# Designing a minibinder for a fatty acid hydroxylase domain-containing protein

How can a small protein grip a surface crowded with lysines and arginines? These side chains are flexible, charged at the tip and largely hydrocarbon along the stem, and here they mingle with histidines and scattered nonpolar residues. The target is a fatty acid hydroxylase domain-containing protein from Bacteroidota, which a 63-residue minibinder meets with two helices.

Target sequence: MHQQIDLPMYMALQILTALGTFLLMEAWAWFMHKYLLHGPLWFLHKTHHRPQKTWWEWNDLVSLLYGVAAALCIMHGIENQAYTLGIGAGIALYGVVYFIFHDIIIHRRIKIRYRFESSYINRLIRAHKMHHKHLGQNPSEAYGFLYATSKYDVKRTGNS

Starting binder: PEELIRRLEELTALYDTTWDEMMDRAENYGPGDPNYVSWDEFDDWQDRANAILDELEAEIAAA

This is the structural model for those sequences.
């Protein structure tokens, strides 16, 4: 009997923990992207910047490891009624949203027809295309995935 | 090797200029406009440019 609070309160705390973890995951992803993947771990990230004609890339290993961590956190949180449920849910949610924006919308690893009229989504697309404009390990820019500053808003050159 | 480095610098400058044009065409034009570039066409062009620059970098490294 590990539960000392009612179930609705426990679940509310896990939702808040998941939202907090999700936000921290963007900050961590920015840090990891800039300092690790464009630094000592470039060998995992290089095939993402200079893609080969395969369905997989070494960068996918990084995503897989986070998925495993999320699953382990969720399992532990369920078994022990712990905050790791919220932590794991936040990591998993970040992974799902990251996959949709980065892999589907931006890199089109799964071909879908889309036209987004959101200025923020178009800012994210432009930011990440600018990131890939820099073909080498360094220098580069726009290391975030779900956040980018207004510097990357679409530039209008006429009536579009 | 010095010639190869100069060629890399020249192609990189061309790449930067062409990239800006392709981005403008992808963002500010739509299907049916002769200036329009789809994201698939943009990515395909960038992959080809990357392959050329990779090959040149490999030649410089081998020199």

Every structure and effect on binding described here comes from computation rather than experiment. Substitutions are always in the binder, and each variant is built from and compared with the best design so far.

## E27M

Binder E27, in helix 1, forms a salt bridge with target R126 and touches V154. Should the E27M variant be considered a downgrade?

Result: No, it is predicted to be a lateral move, and is not kept. Methionine touches target N122, I125, R126 and V154, so broader packing may offset the lost salt bridge.

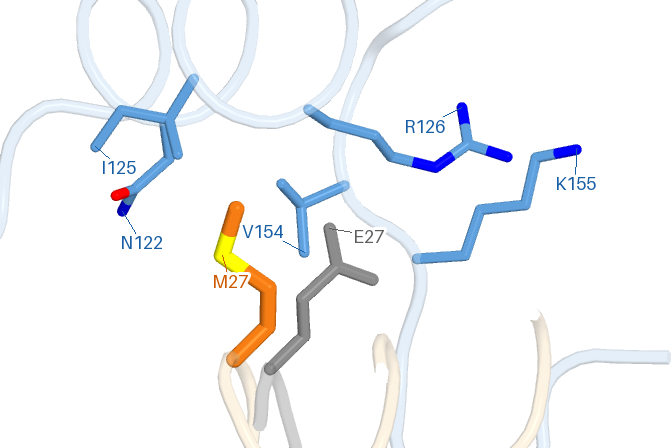
E27M near target N122, I125, R126 and V154, with the old side chain gray, the new one orange and target residues blue. In every panel, a dashed line is a polar contact in that particular model; only those that persist from model to model count as bonds in the text.

## M23F and E27M

Binder M23, in helix 1, rests against target K129, while E27 pairs with target R126. Do M23F and E27M improve complementarity?

Result: No, predicted binding worsens, and the starting design stays. The variant cannot be placed reliably, so contacts offer no explanation.

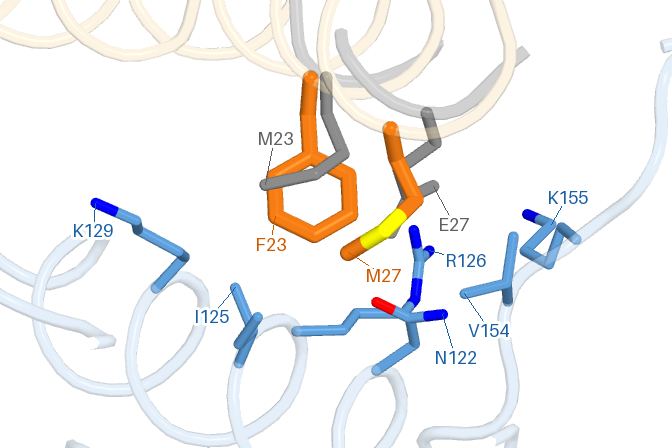
M23F and E27M overlaid on the earlier pose, near target I125, R126 and K129.

## M23F and N50F

Binder M23 touches target K129, and binder N50, in helix 2, touches target L135. Would you estimate that M23F with N50F strengthens, weakens or preserves binding?

Result: It strengthens binding, by this prediction, and both substitutions are kept. F23 lies against target R126 and K129, while F50 reaches target H49, R50, P51 and L135. The rings probably bury more surface, outweighing hydrogen bonds lost by binder D24 and N28, though neither can be credited alone.

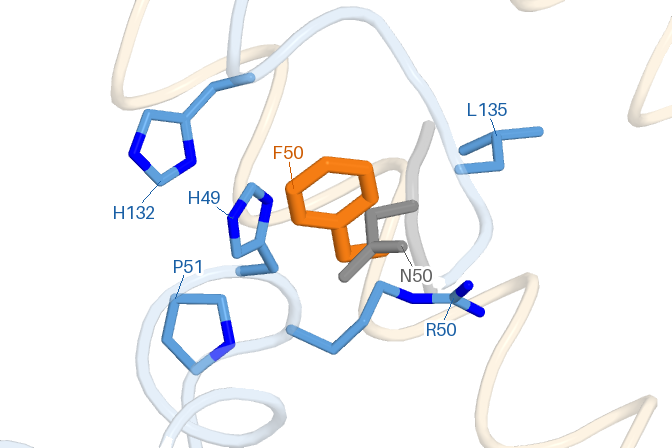
N50F beside target H49, R50, P51 and L135.

## F23E and D40E

Binder F23 contacts target R126 and K129, and binder D40, in helix 2, pairs with target R108 and K111. Could you say whether F23E with D40E improves affinity?

Result: No, predicted affinity drops sharply, and the pair is discarded. No dependable pose emerges. Losing the ring may cost more than an extra negative charge recovers, but D40E could also contribute.

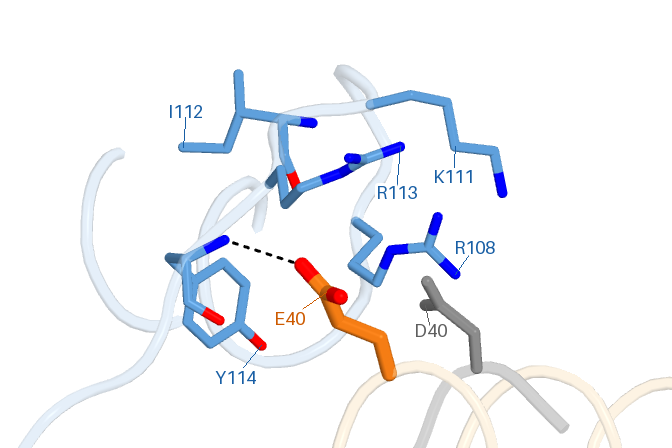
D40E near target R108, K111 and R113.

## F50Y

Binder F50 sits among target H49, R50, P51 and L135. Is F50Y, which adds a hydroxyl, a downgrade?

Result: Yes, a predicted downgrade, so phenylalanine stays. Tyrosine keeps those neighbors and hydrogen-bonds to the backbone of target H49 and H132, while binder T12 loses target L135. Stripping water from the hydroxyl may cost more than the bonds repay.

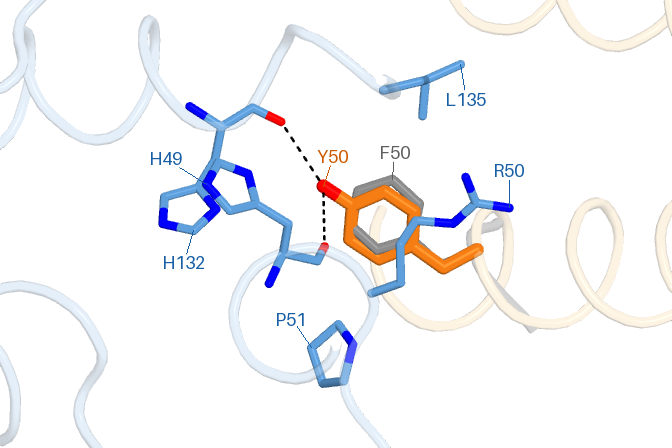
F50Y among target H49, R50, H132 and L135.

## L53W

Binder L53, in helix 2, leans on target L135. Does L53W improve the fit?

Result: No, modelled binding worsens, and leucine stays. Tryptophan still touches only L135, while binder F50 loses target P51 and binder E57 loses its salt bridge to target R50. The extra bulk may disturb its neighbors.

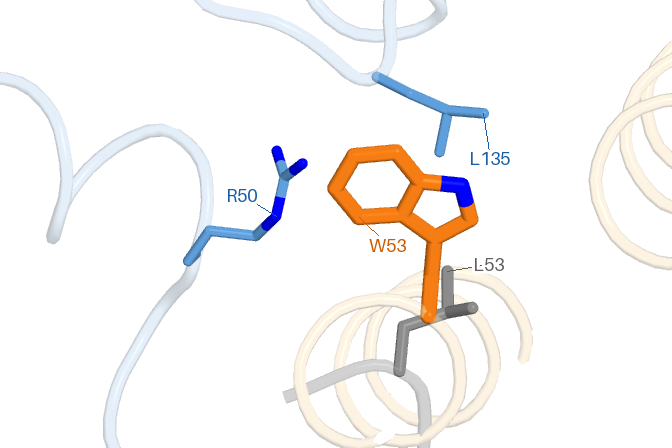
L53W beside target R50 and L135.

## T12D and L53E

Binder T12, in helix 1, and L53 both touch target L135. What is your estimate: do T12D and L53E strengthen, weaken or preserve binding?

Result: They greatly weaken predicted binding and are dropped. The binder's placement is uncertain, but two carboxylates would plausibly be poor partners for a leucine.

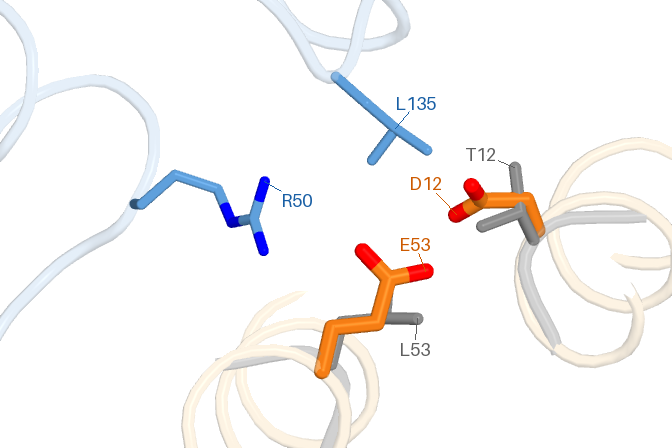
T12D and L53E overlaid on the earlier pose, near target R50 and L135.

## F50N and A51E

Binder F50 contacts target H49, R50, P51 and L135, whereas binder A51 has no consistent partner. Do F50N and A51E improve affinity?

Result: No, computed affinity falls steeply, and neither is kept. Lost aromatic packing is a plausible cause, although there is no trustworthy pose to check and A51E may share the blame.

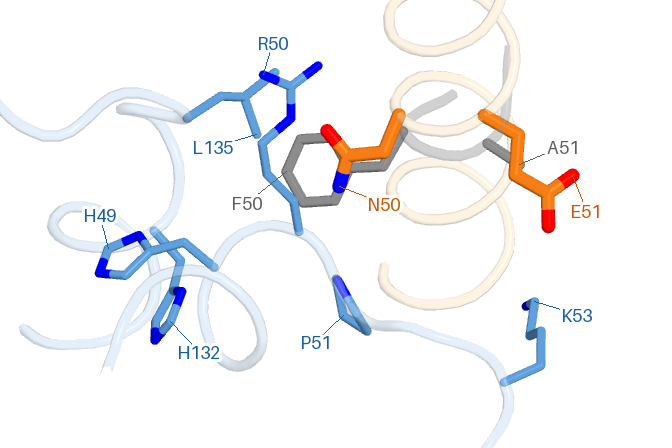
F50N and A51E near target R50, P51 and L135.

## D16N

Binder D16, in helix 1, forms a salt bridge with target K133. Should the uncharged replacement D16N count as a downgrade?

Result: No, it is a predicted upgrade and is carried forward. Asparagine only grazes K133, so the contacts do not explain the gain. Possibly an amide is cheaper to bury, with binder D20 available to balance the lysine.

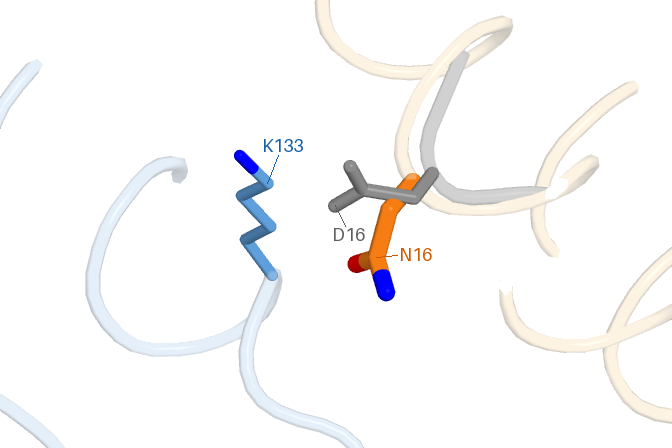
D16N beside target K133.

## E27M and D47N

Binder E27 pairs with target R126 and touches V154, while binder D47, in helix 2, brushes target P51. Do E27M and D47N improve complementarity?

Result: Yes, predicted binding improves, and both are kept. M27 settles against target N122, I125 and V154, a largely nonpolar patch, while N47 still only brushes P51. E27M alone was neutral earlier, so the gain could reflect D47N, the changed background or both.

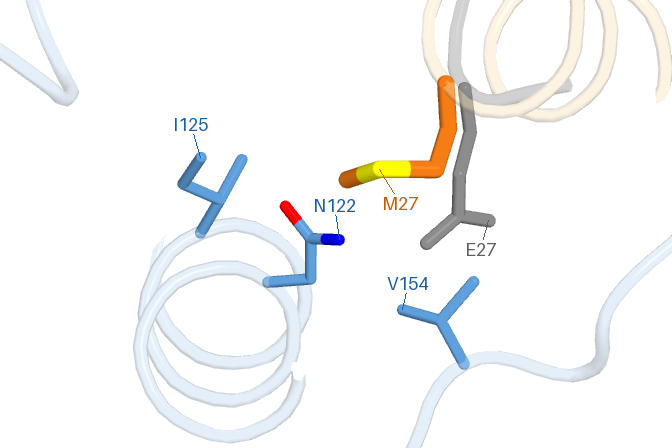
E27M near target N122, I125 and V154, with the old binder overlaid on the new pose.

## F23M and F50N

Binder F23 covers target R126 and K129, and binder F50 covers target R50 and L135. Does restoring the starting residues through F23M and F50N strengthen, weaken or preserve binding?

Result: It weakens binding greatly, by this prediction, so both rings stay. M23 reaches only target K129, and N50 scarcely meets L135. This suggests that one or both rings supply important packing.

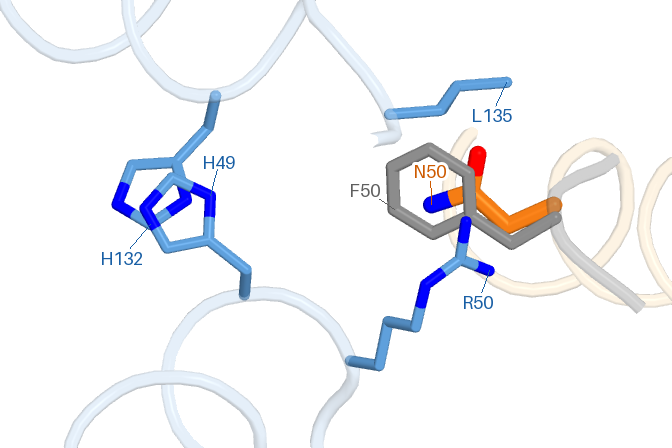
F50N near target R50 and L135.

## Y15N and N47H

Binder Y15, in helix 1, hydrogen-bonds to the backbone of target K133 and lies against K133 and L135. Binder N47 skims target P51. Can you tell whether Y15N with N47H improves affinity?

Result: No, expected affinity drops sharply, and the pair is set aside. H47 gains packing against target R50 and P51, but N15 has no lasting contact, and binder D20 and D40 each lose a salt bridge. Removing tyrosine is the likelier cause, though it is not tested alone.

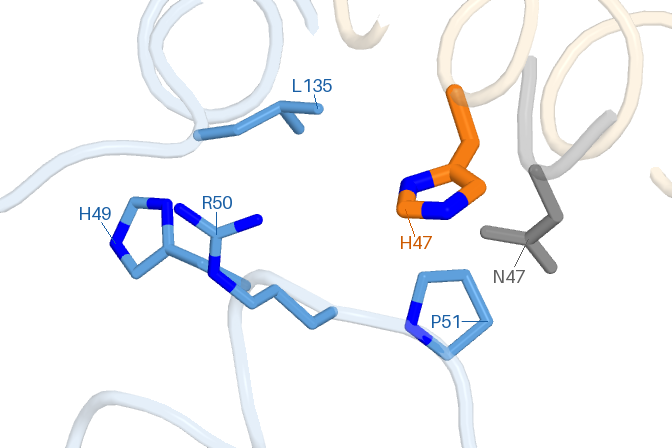
N47H beside target R50 and P51.

## F23L and F50T

Binder F23 meets target R126 and K129, and binder F50 meets target R50 and L135. Is the variant with F23L and F50T a downgrade?

Result: Yes, a large predicted downgrade, and it is not kept. L23 touches target K129 and M130, and T50 only L135. Each position loses an arginine contact, which a flat ring may supply better.

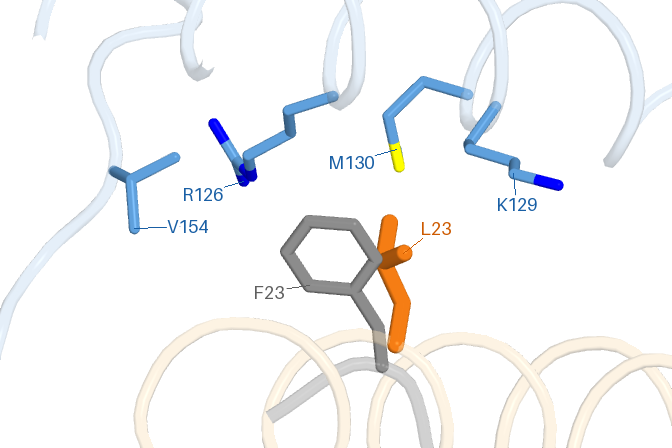
F23L near target R126, K129 and M130.

## F23V and D40E

Binder F23 rests on target R126 and K129, while binder D40 forms salt bridges with target R108 and K111. Do F23V and D40E improve complementarity?

Result: No, modelled binding is far worse, and both are dropped. V23 touches target K129 and M130 but misses R126. E40 loses both bridges, merely grazing target R108 and R113, and binder Y15 loses its backbone hydrogen bond. Poorer packing and misplaced charge may both matter.

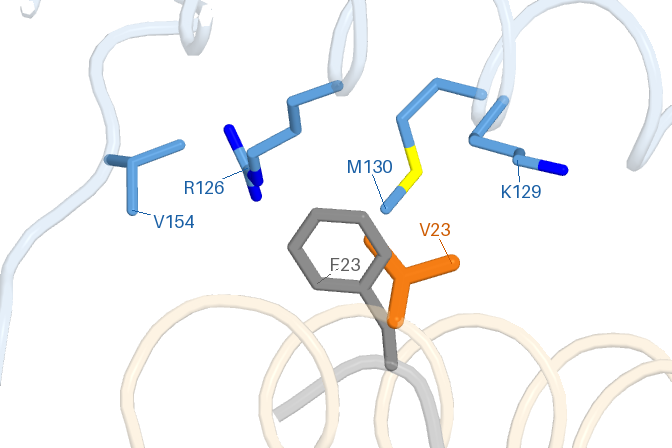
F23V near target R126, K129 and M130.

## N47D and F50N

Binder N47 lightly touches target P51, and binder F50 lies against target R50 and L135. Would you expect N47D with F50N to strengthen, weaken or preserve binding?

Result: It greatly weakens computed binding and is discarded. D47 remains peripheral, N50 contacts only target L135, and binder L53 loses that leucine. Ring loss is again a likely cause, though the restored charge may contribute.

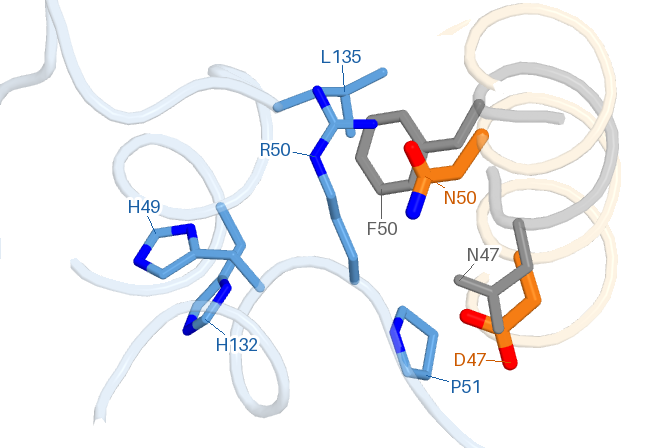
N47D and F50N near target R50, P51 and L135.

## N28Q and F50L

Binder N28, in helix 1, touches target T157, while binder F50 spans target R50 and L135. Do N28Q and F50L raise affinity?

Result: No, predicted affinity falls steeply, and neither is kept. Q28 hydrogen-bonds to target T157, but L50 reaches only target L135, which binder L53 no longer touches. Hydrophobicity alone seems insufficient at position 50, although N28Q's effect is not separated.

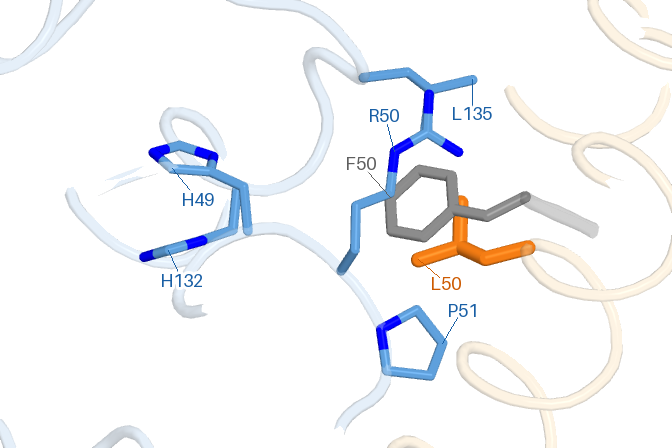
F50L near target R50 and L135.

## N16H

Binder N16 now rests against target K133. Should N16H be considered a downgrade?

Result: No, it is essentially a lateral move in predicted binding, and asparagine stays. Histidine makes the same contact, suggesting that either polar side chain serves here.

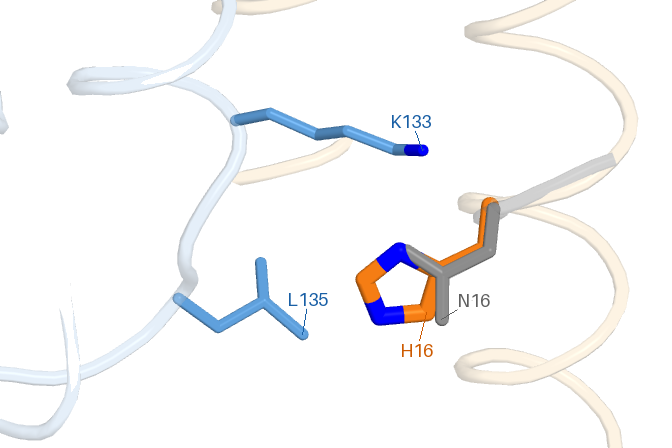
N16H near target K133 and L135.

## What this target wants from a binder

The best design overall carries D16N, M23F, E27M, D47N and N50F. It is predicted to bind far better than the start, with a confidently modelled interface.

Final binder: PEELIRRLEELTALYNTTWDEMFDRAMNYGPGDPNYVSWDEFDDWQNRAFAILDELEAEIAAA

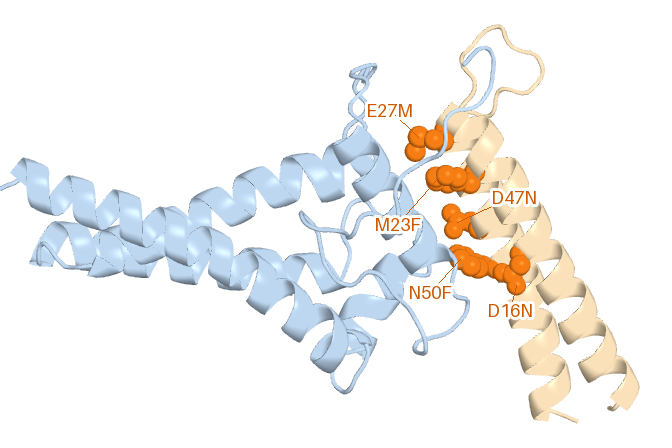
The final complex, with the target pale blue, the binder pale orange and the substituted side chains as orange spheres.

The predictions favor phenylalanine at binder position 50, against target R50 and L135, and at position 23, against target R126 and K129. The case for F23 rests on paired substitutions and depends on context, since it fares poorly alongside M27 in the starting background.

Around these rings, the favored binder keeps aromatic Y15, W19 and W39 against the target's lysines, L53 against target L135, and M27 against target I125 and V154. Binder D20, D40, D43 and D54 supply salt bridges, and Q46 a hydrogen bond to the target backbone, though most of these are never varied. Position 16 favors a neutral polar residue over aspartate, despite the positive surface.

The predictions argue against smaller side chains at 15, 23 and 50, a hydroxyl on ring 50, tryptophan at 53 and, more tentatively, lengthening D40 or placing acids beside target L135.